# Reshaping a nanobody against a fish cystatin

The starting design was a nanobody seated against a helix, a strand and neighbouring loops of a cystatin domain-containing protein from Cyprinidae, the carp family. All structures and binding effects described here were computed, not measured in a laboratory.

Target: MSHWSPVKPVTSKVENICSEMKPQVQEKANAQFDVYVPIDFISTNEHGVNYTYVVKVDVGGDKCVHAKIFEAGGGKLILQDILYPKTTNENLVPF

Starting binder: EVQLVESGGGLVQTGDSLRLSCAASGSISSLGNSAWFRQAPGKQRELVARVFEDGSTSYADFAKVRFTISRDTAKQTVYLQMSSLRPEDTAVYYCAVYFSGRFYWGQGTQVTVSS

The predicted pose of the binder on its target:
């Protein structure tokens, strides 16, 4: 059973992680995002390694992406899935 | 309740500097995750700069050299120092502060840069 953090505002690290994944997020969404602003996130991990983030990203037009990103202990990033479109008011939940 | 009031905008000439201020009041005890955005006529609102909880900063490419975000937590105020202003910097500038799952926004302050 995974224990997810409370919702927190993005840190500079999470912003960088989410921005690095932007091409993959756009591919999965079948969209181009001129506005792409990570807002907040939830996360879980396995004994302090292998983090998974779900990040809320404002993409303009009152729309958001929820992006699920895996970070391995060595720093490799994998976009696992997205939810799109979401509204600004929809809170992050694990998926 | 969170209230944000921007000030410091105005009409300036190309090459001038301006400092925008954003005073926070209400239930916010700190300016943890704060940002400046701008919206030019006919364009979407865009991020200019943000400061994170740990004091680190992030800038849009157009702002990296010319603009500096800072905050004074004692005064509950966020600043945007803008230098070497250009006509394309003309926009309404909004401050924003993250609280409880969303950004809260000020009313904006107009910056107009003449050639």
């Amino acid at each position: 059973m995974s224990h997810w953090s409370p919702v927190k505002p993005v840190t500079s690290k999470v912003e960088n992680i989410c921005s690095e994944m932007k091409p993959q997020v756009q591919e999965k969404a079948n969209a181009q995002f001129d506005v792409y602003v990570p807002i907040d996130f939830i996360s879980t991990n396995e004994h302090g390694v292998n983090y998974t983030y779900v990040v809320k990203v404002d993409v303009g037009g009152d729309k958001c992406v929820h992006a699920k990103i895996f970070e391995a202990g060595g720093g490799k990033l994998i976009l696992q899935d997205i939810l799109y479109p979401k509204t600004t008011n929809e809170n992050l939940v694990p998926f | 309740e969170v209230q944000l009031v921007e000030s410091g905008g105005g009409l300036v000439q190309t090459g001038d500097s301006l400092r925008l201020s954003c005073a926070a009041s209400g239930s916010i005890s700190s300016l943890g995750n704060s940002a400046w955005f701008r919206q030019a006529p006919g364009k979407q609102r865009e991020l200019v700069a943000r400061v994170f909880e740990d004091g680190s900063t992030s800038y849009a490419d157009f702002a990296k050299v010319r603009f500096t975000i800072s905050r004074d937590t004692a005064k509950q105020t966020v600043y945007l120092q803008m230098s070497s202003l250009r006509p394309e910097d003309t926009a309404v500038y909004y401050c924003a502060v993250y609280f409880s799952g969303r950004f809260y926004w000020g009313q904006g302050t107009q910056v107009t840069v003449s050639s």

Residues are numbered sequentially along each chain, without an antibody numbering scheme. In CDR2, F52 lay against target V10, T11, S12 and E15, and S58 hydrogen-bonded to that glutamate. R50 formed a salt bridge with it and also bonded to the backbone of target P38. In CDR1, N33 touched target P9 and bonded to the backbone of target V10.

In CDR3, Y98 covered target P9, I39 and D40, hydrogen-bonding to the last, while F103 rested on target I39. Framework residues F37 and Q44 met target V37 and V35, respectively.

## The CDR loops at the helix and strand

The first variant was S56D+S58R+G101W. S56 had grazed target S12, S58 had bonded to target E15, and G101 had scarcely reached target D40 and K56. Swapped into the starting design, these mutations boosted predicted binding, and the variant became the current lead.

R58 took over the salt bridge to target E15 from R50 and bonded to target N16. W101 lay against target V7 and made a backbone hydrogen bond to target K56, while D56 stayed peripheral. The longer reach of arginine and tryptophan plausibly helped, though neither was tested alone.

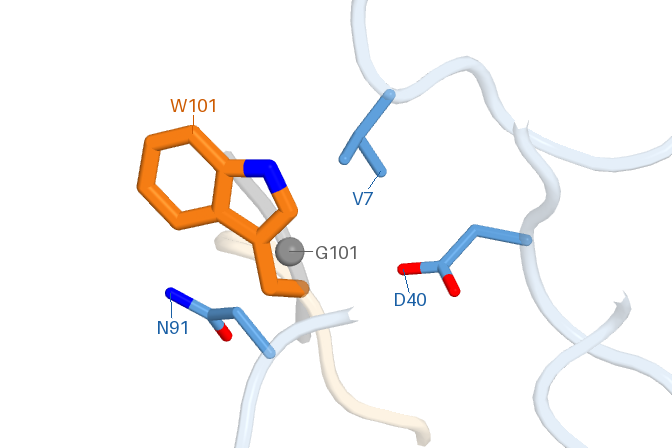
G101W beside target V7, D40 and N91, with the old side chain gray, the new one orange and target residues blue. Each close-up shows one of several predicted models, with close polar atoms joined by dashes; the text follows the consensus of the predictions, so the two can differ.

N33M+R50V+F52T replaced the side chains bonding to the target backbone at V10 and P38, along with the ring covering target V10, T11, S12 and E15. This form was predicted to grip far less tightly than the current lead. No reliable pose emerged. Methionine and valine side chains cannot donate those hydrogen bonds, and threonine covers less surface, so each mutation may have contributed.

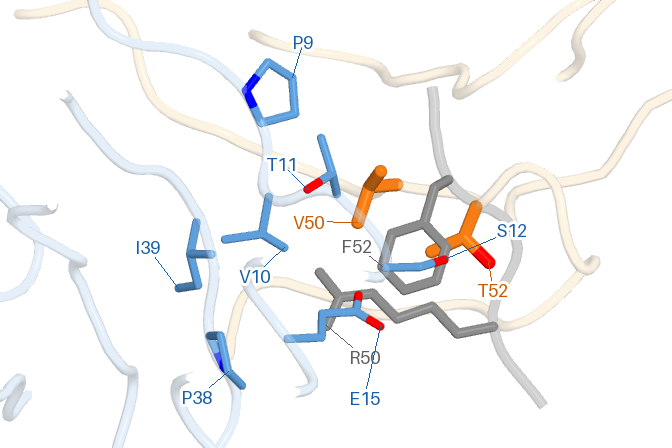
F52T and R50V with target P9 to S12, E15, P38 and I39.

In R50W+E53W, tryptophans replaced the arginine bonded to target P38 and a glutamate that brushed target P9. Compared with the current lead, this binder showed a large loss of predicted affinity. It could not be placed with confidence, perhaps because a rigid indole could not reach the backbone as flexible arginine had.

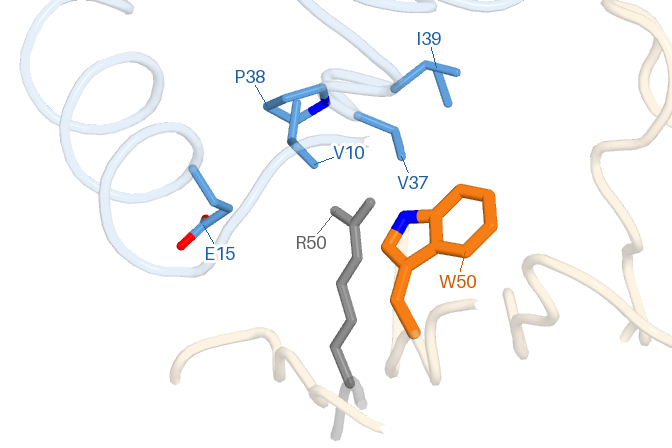
R50W with target V10, E15, V37, P38 and I39.

F52N+Y98V+W101I exchanged the aromatic residues lying on the start of the target helix, on target P9, I39 and D40, and on target V7, respectively. The calculations put affinity far below the current lead's. The binding geometry was unresolved, but the smaller side chains probably gave up too much packing surface.

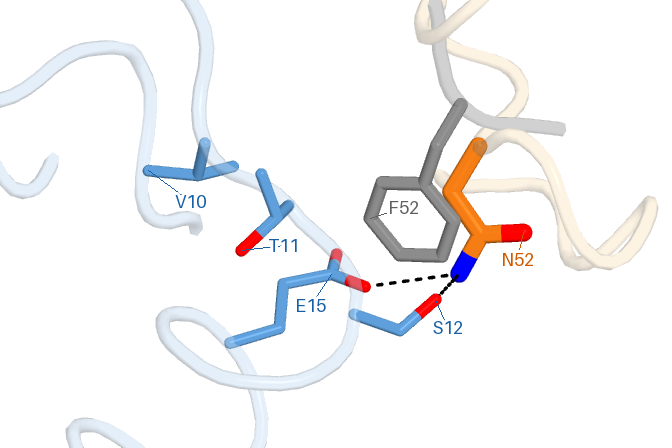
F52N with target V10, T11, S12 and E15.

S30E+R50W altered a serine with no lasting target contact and the arginine bonded to target P38. The prediction marked it as probably a much worse binder than the current lead. The nanobody shifted, W50 settled on target F70 and A72, and W101 lost its bond to target K56. Since position 30 remained out of contact, R50W was the likelier cause.

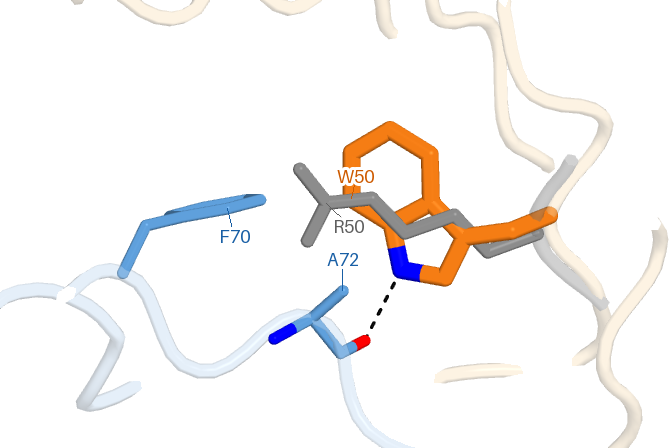
R50W near target F70 and A72, with the old binder laid onto the new pose.

## CDR3 on the strands, CDR2 on the helix

Next came L31I+F103L. L31 had no steady partner, whereas F103 lay on target V37 and I39. Introduced into the current lead, the pair improved predicted binding and was carried forward.

L103 kept both hydrophobic contacts and also reached target D58, while I31 stayed off the target. Binder R45 now touched target V35, and R102 formed a salt bridge with target D62. Leucine may have fitted the strand surface better, although an indirect effect of I31 could not be excluded.

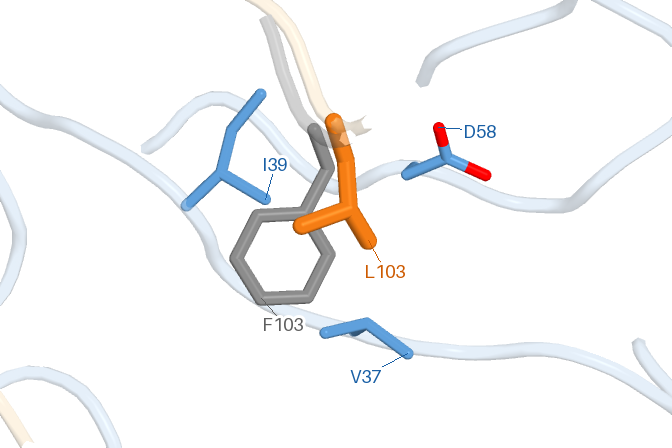
F103L with target V37, I39 and D58.

D56Q+W101Y changed an aspartate skimming target S12 and the tryptophan on target V7. In the model, this form gripped about as tightly as the current lead, which was retained. Q56 remained marginal. Y101 preserved the contact with target V7 and the backbone bond to target K56 while adding target N91, and R102 bonded to target N89. Either aromatic ring seemed acceptable at 101, and the extra contacts brought no clear benefit.

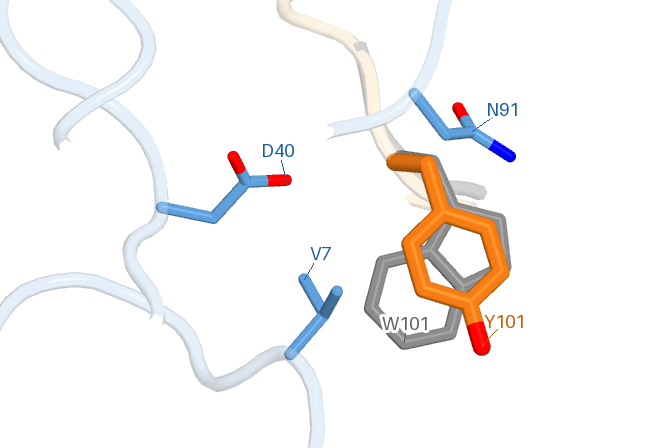
W101Y with target V7, D40 and N91.

F52M+D56L+R102P replaced the ring spanning target V10, T11, S12 and E15, the aspartate near target S12, and the arginine paired with target D62. Relative to the current lead, computed affinity fell steeply. M52 retained only target E15, L56 met target S12, and P102 held no steady contact. The pose moved, and framework Q44 and R45 lost hydrogen bonds to target K22, F33 and D34. New bonds to target S12 and N91 apparently could not compensate.

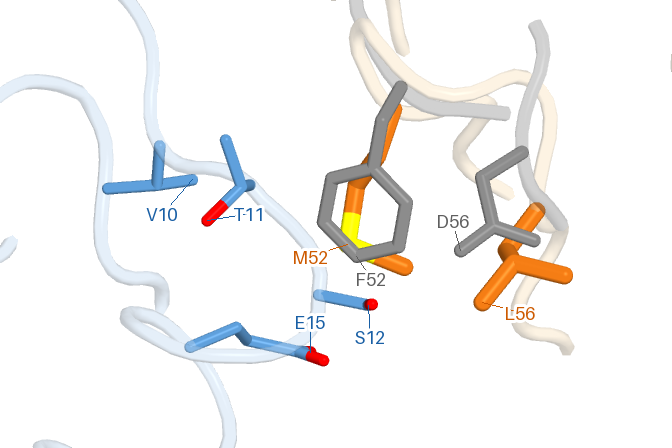
F52M and D56L with target V10, T11, S12 and E15.

R58G+R102Y exchanged two arginines, the first then engaging target S12, E15 and N16, the second target D62. Modelled affinity ended up much lower than the current lead's. There was no dependable pose to inspect, but removing positive charges opposite acidic target residues was a plausible explanation.

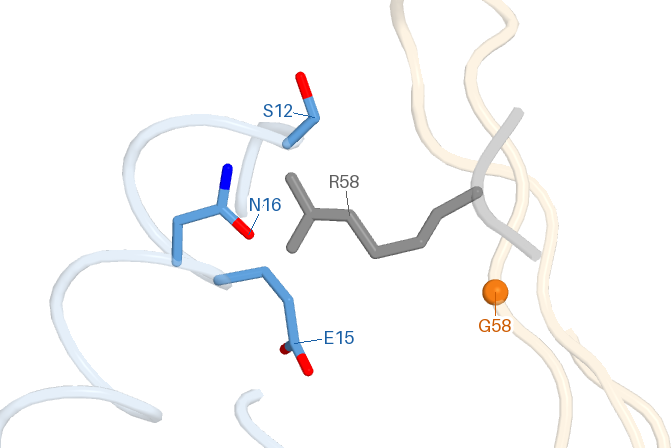
R58G with target S12, E15 and N16.

Y98S+L103I altered the tyrosine on target P9, I39 and D40 and the leucine on target V37, I39 and D58. This was predicted to be a far poorer binder than the current lead, and its placement was uncertain. Serine keeps a hydroxyl, but without the ring it probably could neither cover the surface nor reach target D40.

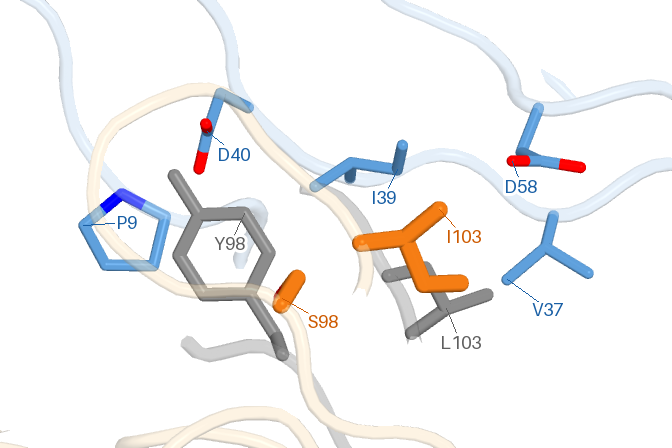
L103I and Y98S with target P9, V37, I39, D40 and D58.

N33E+R50Y+L103V involved every CDR. In the current lead, N33 only brushed target P9, R50 bonded to target P38, and L103 covered target V37, I39 and D58. Together the mutations severely impaired predicted binding. No convincing complex formed. Adding an acid while removing an arginine may have been unfavourable near target E15, and valine offered less reach than leucine.

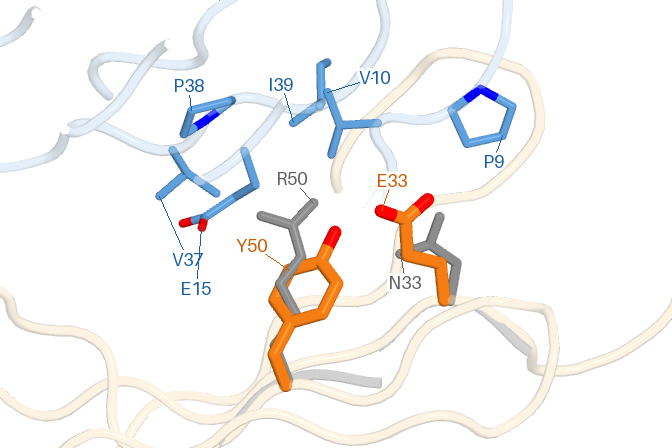
R50Y and N33E with target P9, V10, E15 and V37 to I39, the variant laid onto the earlier design's pose.

R58G+L103Y changed the arginine on target S12, E15 and N16 and the leucine on the target strands. This form was expected to hold the target far more weakly than the current lead. G58 made no lasting contact, and Y103 kept target V37 and I39 but lost target D58. The framework's hydrogen bonds also rearranged. Losing the arginine's hold on the helix probably mattered, though the bulkier tyrosine may have added to the cost.

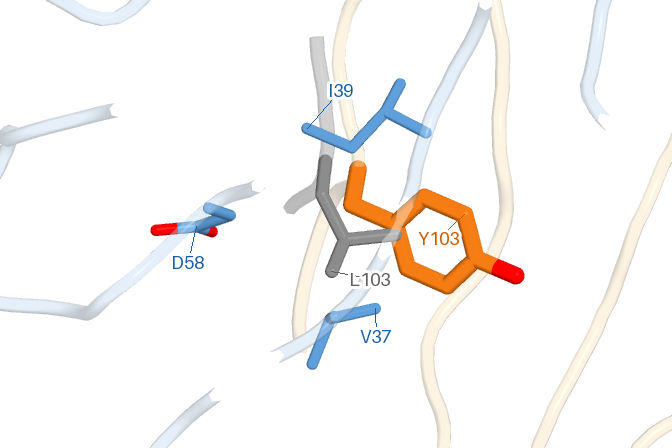
L103Y with target V37, I39 and D58.

## The rim and centre of the interface

S30E+S100P replaced two serines, in CDR1 and CDR3, neither in steady contact with the target. Compared with the current lead, this binder showed a gain in predicted affinity and took its place.

Neither new residue engaged the target, so direct contacts did not explain the result. Elsewhere, N33 bonded to the backbone of target V10, D56 bonded to target S12, and W101 touched target N91, while Q44 and R45 lost hydrogen bonds. Proline restricts the backbone and may have steadied CDR3, but its effect was not separated from that of E30.

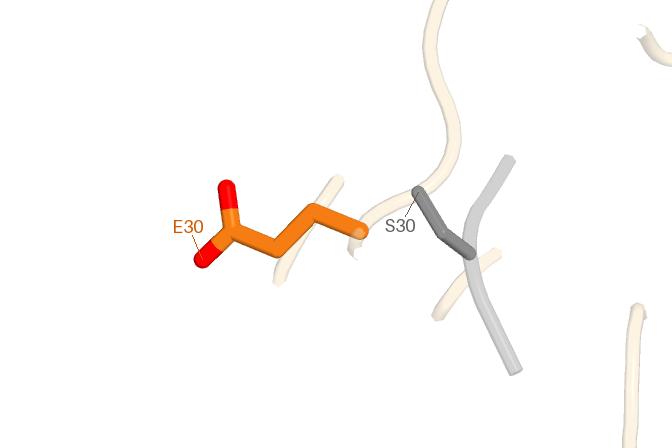
S30E, with no target residue close enough to be drawn.

N33L+R50W+F52Y replaced the asparagine bonded to target V10, the arginine now engaging both target E15 and P38, and the ring at the start of the target helix. Affinity appeared far lower in the model than for the current lead. The binder shifted, none of the new side chains found a steady partner, and D56 and L103 lost contacts too. The original trio probably helped to position the whole nanobody.

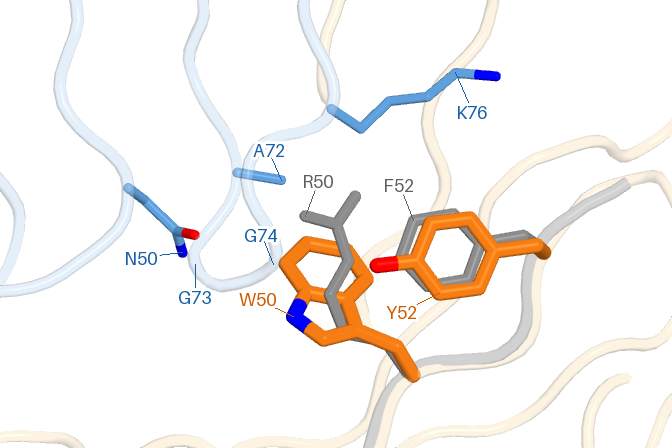
F52Y and R50W with target N50, A72, G73, G74 and K76, the old binder laid onto the new pose.

The next variant was R58H+R102S. By now R58 bonded to target N16, while R102 lay on target T88 and bonded to target N89. The prediction pointed to a worse binder than the current lead. H58 touched and hydrogen-bonded to target S12 and E15, but S102 merely grazed target I39 and T88, and framework W105 left target V35. Histidine may have been a partial substitute, with lost positive charge or weaker loop contacts accounting for the decline.

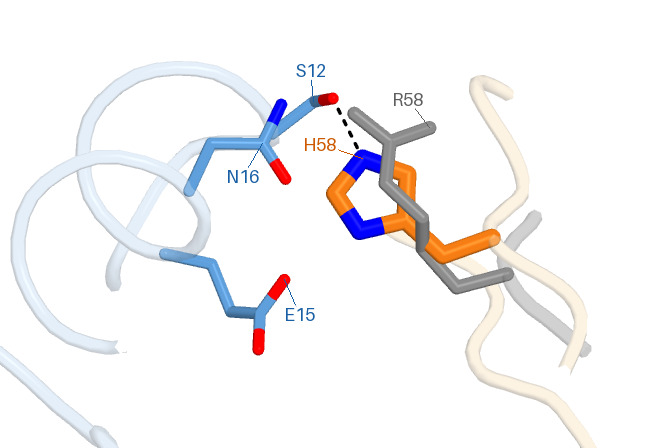
R58H with target S12, E15 and N16.

R58H+W101L+L103R changed the partner of target N16, the ring on target V7 and N91, and the leucine on target V37, I39 and D58. Placed in the current lead, these mutations greatly weakened computed binding. In a shifted pose, H58 hardly reached target E15 and L101 kept only target N91. R103 formed salt bridges with target D58 and D62, but Y98 lost target D40. The new charge pairs seemed a poor exchange for the lost packing.

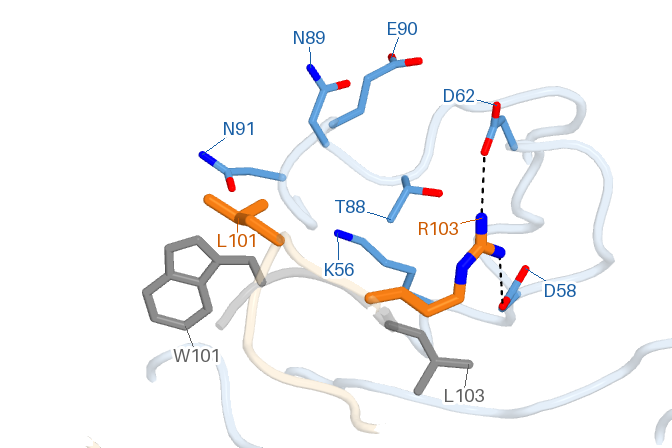
W101L and L103R with target K56, D58, D62 and T88 to N91.

R58G+Y98S shortened the residues that hydrogen-bonded to target N16 and D40. This form was predicted to grip much less tightly than the current lead. G58 had no stable partner and S98 only skimmed target I39. Although W101 gained a backbone bond to target D40, it left target V7 and N91, and R50 released target P38. The long side chains may therefore have supported other contacts besides their own.

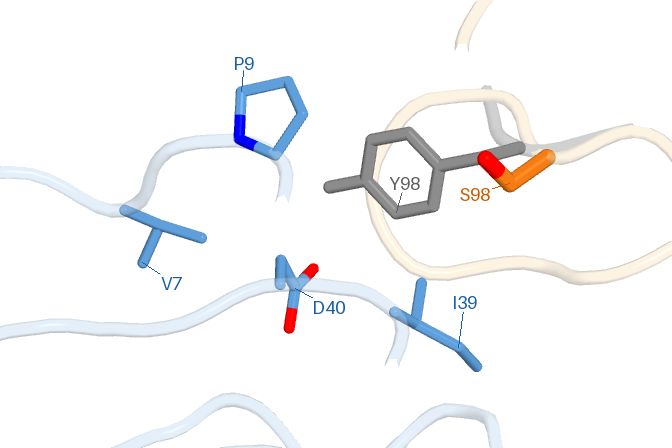
Y98S with target V7, P9, I39 and D40.

Y98I+L103I put isoleucine at two positions that shared target I39, with Y98 also covering target P9 and D40, and L103 target V37 and D58. Against the current lead, the variant showed a large loss of predicted affinity. No trustworthy pose resulted. Hydrophobicity alone seemed insufficient, as isoleucine lacks tyrosine's ring and hydroxyl and branches closer to the backbone than leucine.

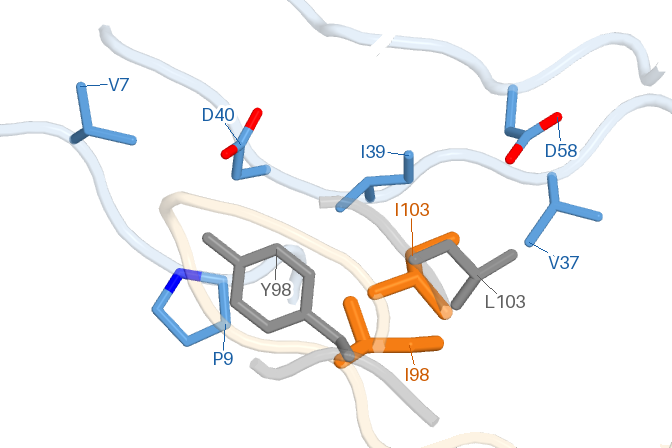
Y98I and L103I with target V7, P9, V37, I39, D40 and D58.

## The whole interface

The best design carried S30E+L31I+S56D+S58R+S100P+G101W+F103L. It was predicted to bind far better than the starting nanobody, with a confidently modelled interface.

Final binder: EVQLVESGGGLVQTGDSLRLSCAASGSISEIGNSAWFRQAPGKQRELVARVFEDGDTRYADFAKVRFTISRDTAKQTVYLQMSSLRPEDTAVYYCAVYFPWRLYWGQGTQVTVSS

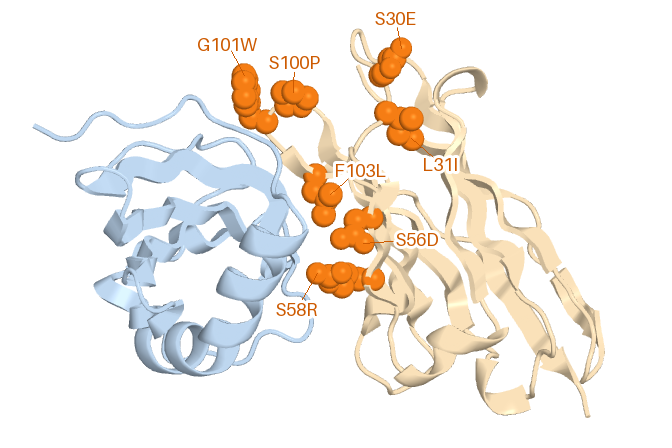
The final complex, with the target pale blue, the binder pale orange and side chains that differ from the start as orange spheres.

The predictions favoured keeping a core of binder residues: N33 and R50 to hydrogen-bond to the target backbone, F52 to cover the start of the helix, and Y98 to lie across target P9 and I39 while bonding to target D40. Every variant that altered this core fared far worse, although each carried several mutations, so individual contributions remained inferences.

Around the core, they favoured arginine at binder position 58 facing target E15 and N16, an aromatic ring at 101 against target V7, arginine at 102, and leucine at 103 over target V37 and I39. Proline at 100, paired with glutamate at 30, was favoured without direct contact. The predictions argued against shrinking the central rings, replacing R50 with hydrophobic or aromatic residues, stripping away the other interface arginines, or trading hydrophobic packing for new salt bridges.